# Substitutions in a minibinder against a Methanomicrobiales protein adenylyltransferase

Target, protein adenylyltransferase from Methanomicrobiales: MDIYELIAQKRPDILALADRFAIKNIRIFGSVARKEATEKSDIDFLVEFPPGTSLITHAAFQQELSELLGRSVDVASANGINEHFRRIVLQEAVPL

Starting binder: MSIEEQIEETESVIEEVKREIKESEEKNGKDSEETIKLKKLLYQFYRILRVYLRWLYYDRYLNQ

The two are predicted to dock like this:
């Protein structure tokens, strides 16, 4: 199963997991969003964590998402990143 | 918080987790559930750090 099919198949479970963490606006960026991913590519997610979310909670979500997808993922927090940086990544990011 | 401050915070947590891993290996064993959980956490912090480092590079070199 290629990476795009995996994401589509797991989409309901990804959204349920994000909801458990009160995450808003989960998107994909990076090589998957650019249609340049290979079978060995990581999947890059952009999320909005609730205010005050700890680094430990961030890492826990990333770990659980990796387990759900059976591969390494990177989760980037849009919260607290300067506005210009966030804007650039959002131009690339696509909805799940 | 700036990307540099996020990097510093993440690096500080990584160093603390490394110490906790060494303590857990001595106390509980290298293959203990506690040690394995800490190593998984460390791996996830390194991935978070890599994302921040990519965004720092982007800010410095692609956003001039």
């Amino acid at each position: 199963m290629d990476i795009y099919e995996l994401i589509a198949q797991k989409r309901p479970d990804i959204l349920a997991l994000a909801d458990r963490f009160a995450i808003k606006n989960i998107r994909i960026f990076g090589s998957v969003a650019r249609k340049e991913a290979t079978e060995k590519s990581d999947i890059d997610f952009l999320v909005e964590f609730p205010p005050g979310t700890s680094l430990i909670t961030h890492a826990a979500f990333q770990q659980e998402l990796s387990e759900l997808l059976g591969r390494s993922v990177d989760v980037a927090s849009a919260n607290g990143i300067n506005e210009h940086f966030r804007r650039i990544v959002l131009q690339e990011a696509v909805p799940l | 918080m700036s990307i540099e401050e996020q990097i510093e915070e993440t690096e500080s947590v990584i160093e603390e987790v490394k110490r906790e891993i060494k303590e857990s290996e001595e106390k509980n064993g290298k293959d203990s559930e506690e040690t394995i959980k800490l190593k998984k956490l460390l791996y996830q912090f390194y991935r978070i750090l890599r994302v921040y480092l990519r965004w720092l590079y982007y800010d410095r070199y692609l956003n001039q």

All structures and outcomes described here were predicted by computation, and none was measured.

## Helix 2 and its polar and aromatic contacts

Under K40N, R47I and W55I, predicted binding was strongly disfavoured relative to the starting design, the initial reference. Binder Arg47 had formed salt bridges with target Asp42 and Asp74 and a hydrogen bond to the Val73 backbone, which an isoleucine side chain cannot make. Binder Ile55 lost target Ala76, and binder Asn40 lost target Gln63.

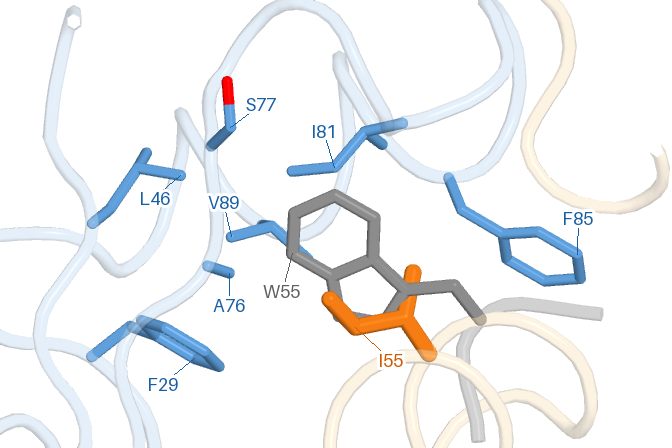
W55I near target Ala76, Ile81 and Phe85, with the old side chain gray, the new one orange and target residues blue. Dashes in these pictures mark polar contacts in a single prediction; the discussion ignores those that don't recur across predictions.

The design with E9D, R47K and W55F was predicted to bind far less tightly than the reference. Binder Lys47 still paired with target Asp74 but missed Asp42, suggesting that charge alone could not replace arginine's broad guanidinium group. Binder Phe55 kept the tryptophan's main partners, and Asp9 remained peripheral.

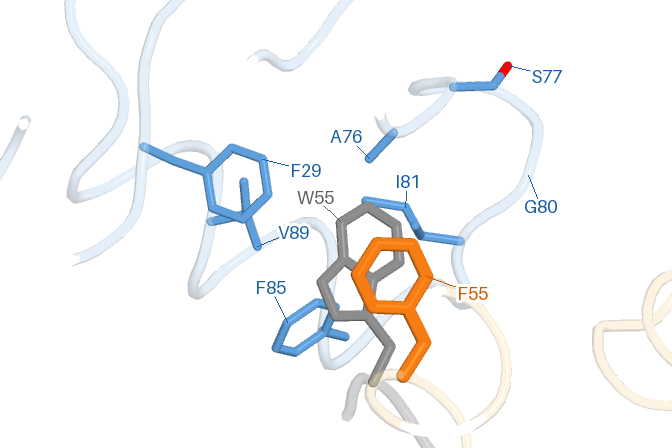
W55F beside target Ala76, Ile81 and Phe85.

With Q44Y, Y58M and N63L, the complex was expected to be less stable. Binder Tyr44 packed where glutamine had, but without its hydrogen bonds to target Gln62 and Gln63. The other substitutions gave up contact with target Ile88 and His84.

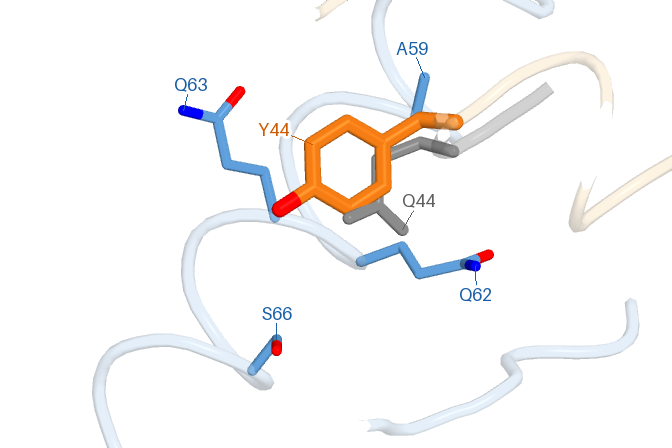
Q44Y beside target Ala59, Gln62 and Gln63.

Following Q44R, I48A and Y52R, modelled binding was severely impaired. The binder could not be placed reliably, so its new contacts were unknown. Its Ile48 had rested against target Leu55, His58 and Ala59, a patch that alanine was probably too small to cover.

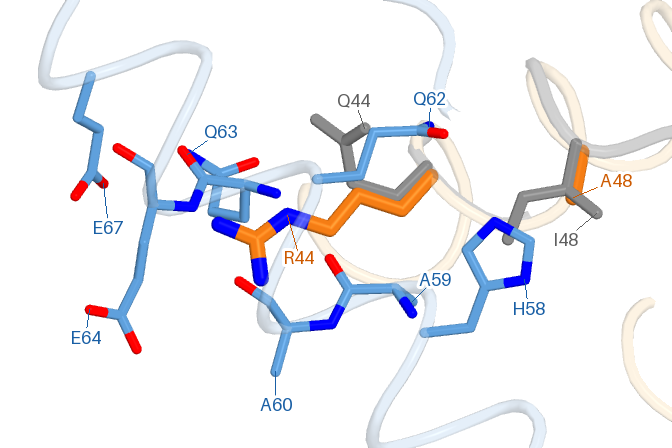
Q44R and I48A, overlaid on the reference pose, near target His58, Ala59 and Gln62.

Under Q44R, L56A and N63E, the predicted interaction was strongly disfavoured. Binder Arg44 retained some hydrogen bonding but no longer packed against target Ala59 or Gln62, possibly fitting less well than a compact amide. Binder Glu63 lost target His84, while binder position 56 had no lasting contact before or after.

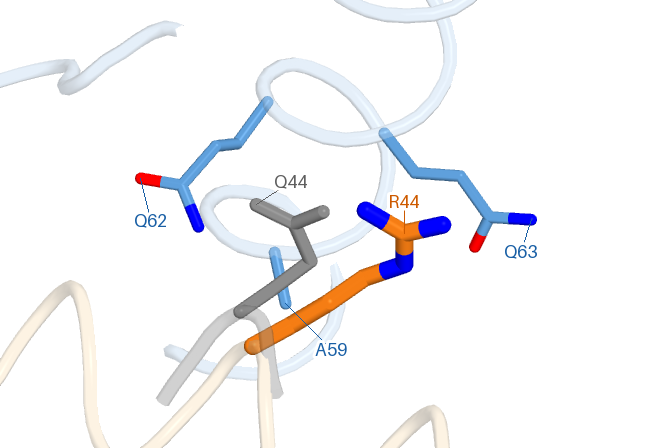
Q44R beside target Ala59, Gln62 and Gln63.

The design with Q6K, K40R and Q44N was predicted to bind more tightly and became the reference. Binder Gln6 had only grazed target Gly80, whereas lysine hydrogen-bonded to the backbone of target Asn79 and lay against Ile81, a plausible source of the gain. Binder Asn44 preserved the hydrogen bonds to target Gln62 and Gln63, and binder Arg40 stayed against the latter.

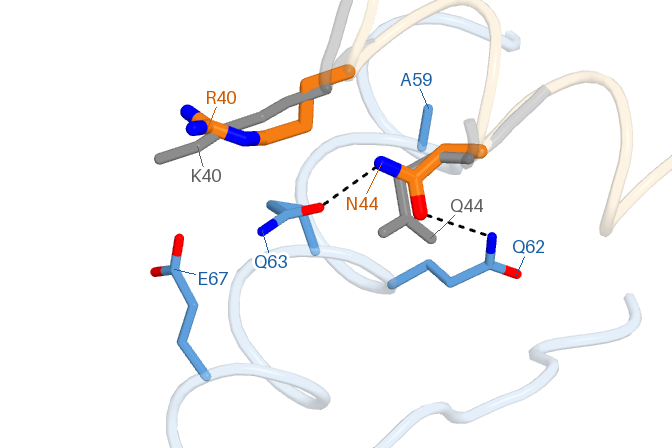
Q44N and K40R near target Ala59, Gln62 and Gln63.

With Y43H, Y52F and W55F, the modelled complex was less stable. Binder Phe52 lacked the hydroxyl for bonding to the backbone of target Ser77. In this reference, binder Trp55 also reached target Phe29, Leu46 and Val89, which the smaller phenylalanine missed. Either loss may have contributed.

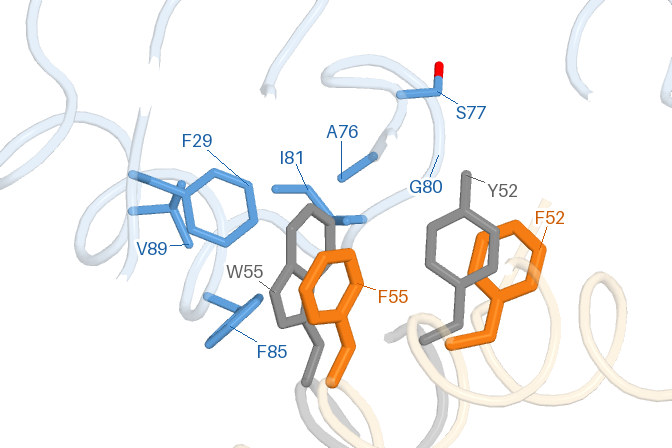
W55F and Y52F near target Phe29, Ser77 and Phe85.

## The middle of helix 2 and its flanks

Following E5D, I48M and Y58L, predicted binding improved, and this design became the reference. Binder Met48 covered target His58 and Ala59 as isoleucine had, while binder Leu58 settled against target Phe85, which tyrosine had only brushed. Binder Asp5 made no lasting contact, but its neighbours Ile3 and Lys6 gained target Ile81 and Ser77, respectively. No single substitution could be credited.

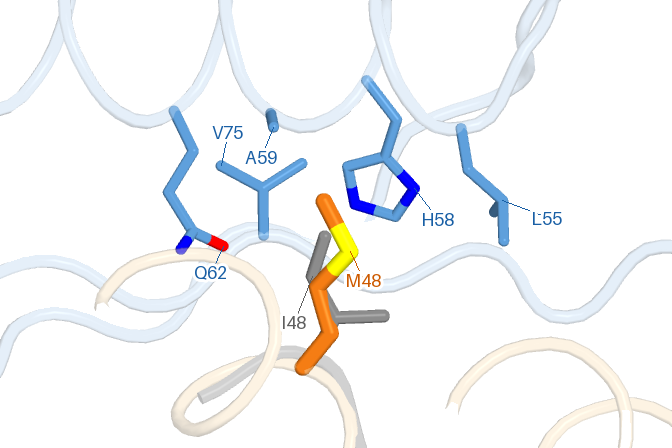
I48M beside target Leu55, His58 and Ala59.

Under R40Q, Y43F and V51I, the computed interaction was strongly disfavoured. Binder Gln40 scarcely reached target Gln63, and binder Phe43 lost tyrosine's hydrogen bond to target Ser72. Binder Ile51 remained against target Asp74, although its extra bulk may have contributed to packing lost nearby at target Phe29 and Ala76.

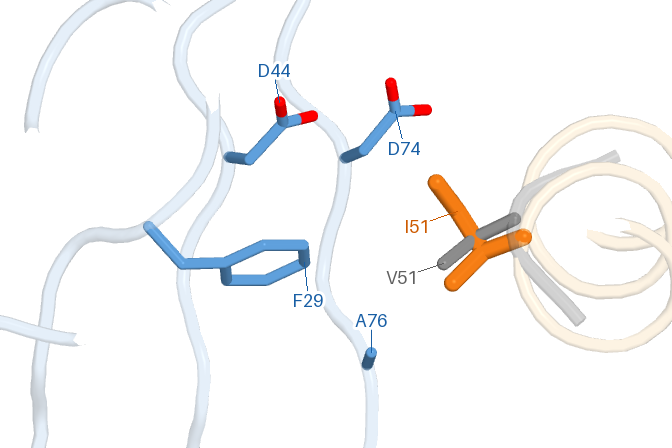
V51I near target Phe29, Asp74 and Ala76.

The design with R47D, R50K and D59N was predicted to bind far less tightly, and its placement was uncertain. Binder Arg47 and Arg50 had both paired with target Asp42 and Asp74, so an aspartate at position 47 probably met repulsion. Binder Asp59, also replaced, had hydrogen-bonded to target Asn82.

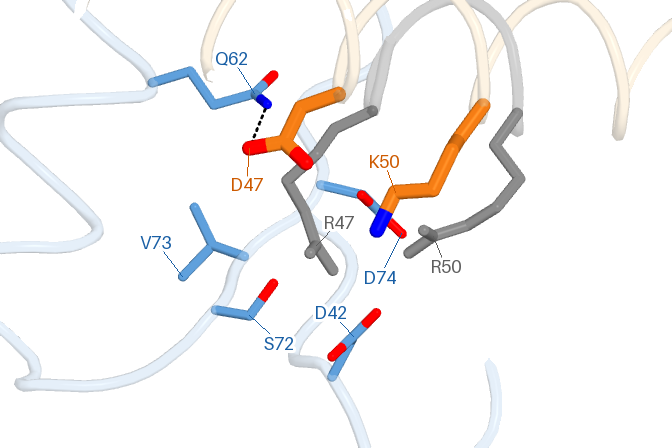
R47D and R50K near target Asp42 and Asp74.

With E9Q, R40P and L41Y, the complex was expected to be much less stable. Binder Gln9 and Pro40 largely withdrew from target Leu55 and Gln63, respectively, and binder Tyr41 met target Ala59 instead of Ile56. Proline, lacking a backbone amide hydrogen, may also have disturbed helix 2.

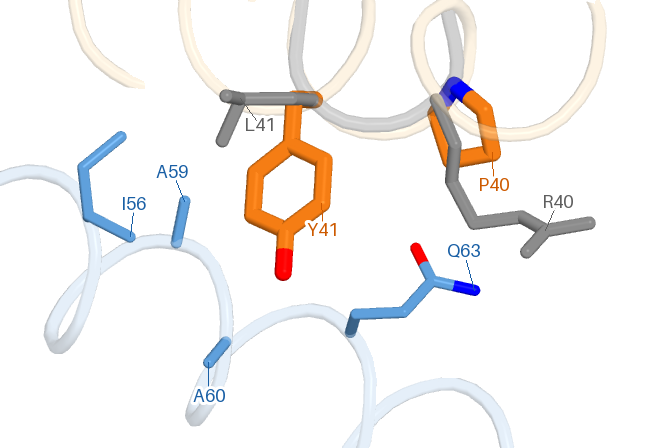
L41Y and R40P near target Ile56, Ala59 and Gln63.

Following F45V, R47Q and M48Q, modelled binding was severely impaired, and no dependable arrangement emerged. Binder Phe45 and Met48 had together covered target Leu55, Ile56, His58 and Ala59. Smaller or more polar replacements presumably weakened this packing, while binder Gln47 offered the target's aspartates no countercharge.

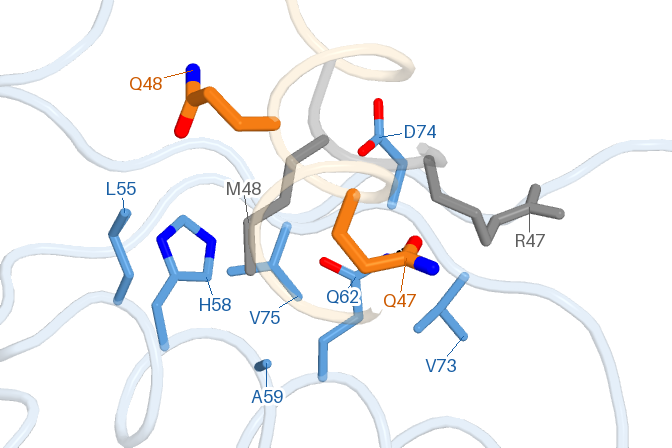
M48Q and R47Q near target His58, Ala59 and Asp74.

Under M1N, F45L and M48I, the predicted interaction was favoured, and this design became the reference. The restored binder Ile48 reached target Leu55 as well as His58 and Ala59. This may have offset lighter contact from binder Leu45 and the loss of backbone hydrogen bonds between binder Met1 and target Gly80 and Ile81, but the contacts did not clearly explain the gain.

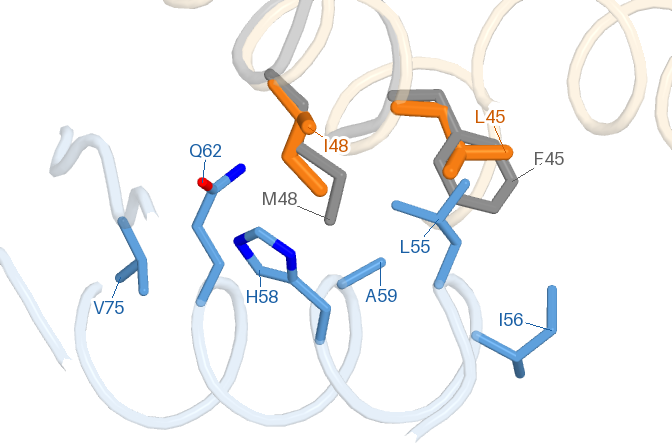
M48I and F45L near target Leu55, His58 and Ala59.

The design with E9F, I48Y and N63S was predicted to bind far less tightly and could not be positioned with confidence. Binder Glu9 and Ile48 had both lain against target Leu55, whereas binder Asn63 had no regular partner. Aromatic rings may have crowded this helical face of the target.

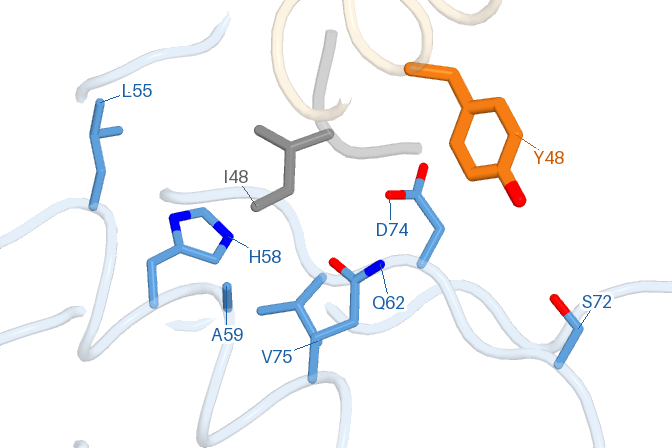
I48Y beside target Leu55, His58 and Ala59.

## Helix 1 alongside helix 2

With E9D, Y52H and W55F, the modelled complex was less stable. The shorter binder Asp9 scarcely reached target Leu55, and binder His52 lost the hydrogen bond to target Ser77. Binder Phe55 retained only target Ala76, Ile81 and Phe85, again suggesting that this hydrophobic pocket suited the larger indole ring.

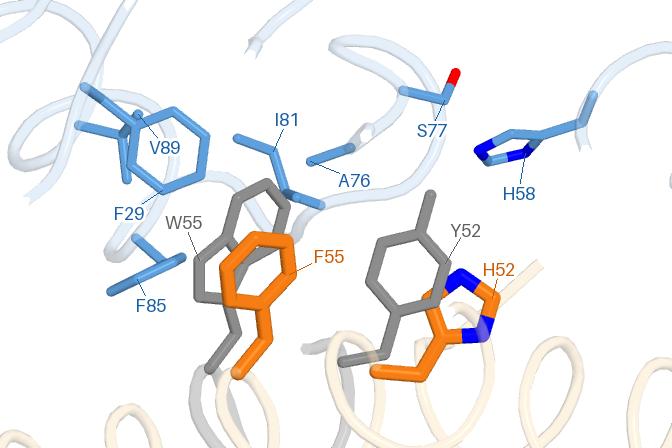
W55F and Y52H near target Phe29, Ser77 and Ile81.

Following K6D, L45F and R47Y, predicted binding was severely impaired, leaving the bound geometry unresolved. Binder Phe45 had been tolerated earlier. Likelier causes were therefore the removal of binder Arg47 from the target's aspartates and of binder Lys6 from the backbone of target Ser77 and Asn79.

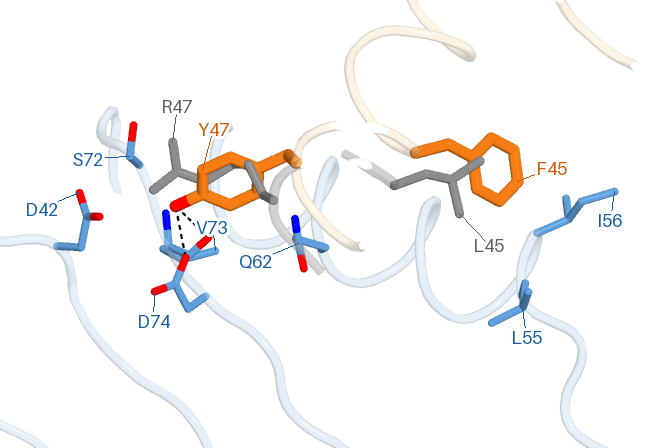
R47Y and L45F near target Asp42, Leu55 and Asp74.

Under I3L, T10I and N44Q, predicted binding was essentially unaffected, and the reference was retained. Binder Leu3 and Gln44 reproduced their predecessors' contacts. Binder Ile10 packed more fully on target Leu55 than threonine had, perhaps balancing contacts lost by binder Lys6 and Arg40.

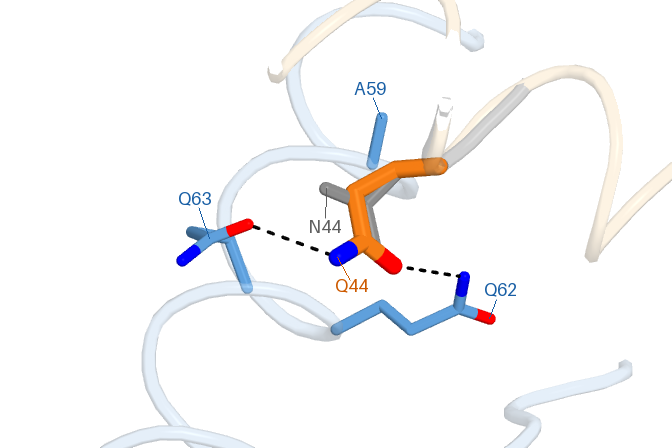
N44Q beside target Ala59, Gln62 and Gln63.

## The interface as a whole

The best design carried M1N, E5D, Q6K, K40R, Q44N, F45L and Y58L, and was predicted to bind far better than the starting binder.

Final binder: NSIEDKIEETESVIEEVKREIKESEEKNGKDSEETIKLKRLLYNLYRILRVYLRWLYLDRYLNQ

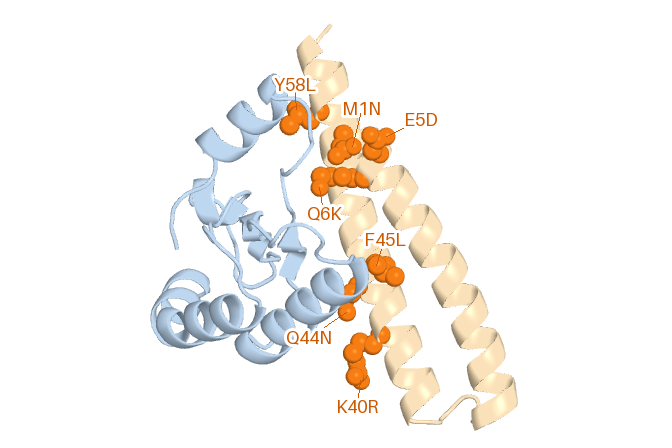
The final complex, with the target pale blue, the binder pale orange and side chains that differ from the start as orange spheres.

Because substitutions were made in groups, preferences at single positions remained inferences. The predictions favoured a binder with Arg47 bridging target Asp42 and Asp74, and with Trp55 filling the pocket lined by target Phe29, Leu46, Ala76, Ile81, Phe85 and Val89. Every design replacing either fared worse, even with lysine or phenylalanine. They also favoured isoleucine or methionine at binder position 48, against target His58 and Ala59, and asparagine or glutamine at position 44, for target Gln62 and Gln63. Around this core, binder Lys6 and Tyr52 supplied hydrogen bonds to the backbone of the target's Ser77 loop, while binder Ile3 and Leu58 covered target Phe85.

The predictions argued against small, polar or aromatic side chains at binder position 48, tyrosine or arginine at 44, loss of the tyrosine hydroxyl at 43 or 52, and proline at 40.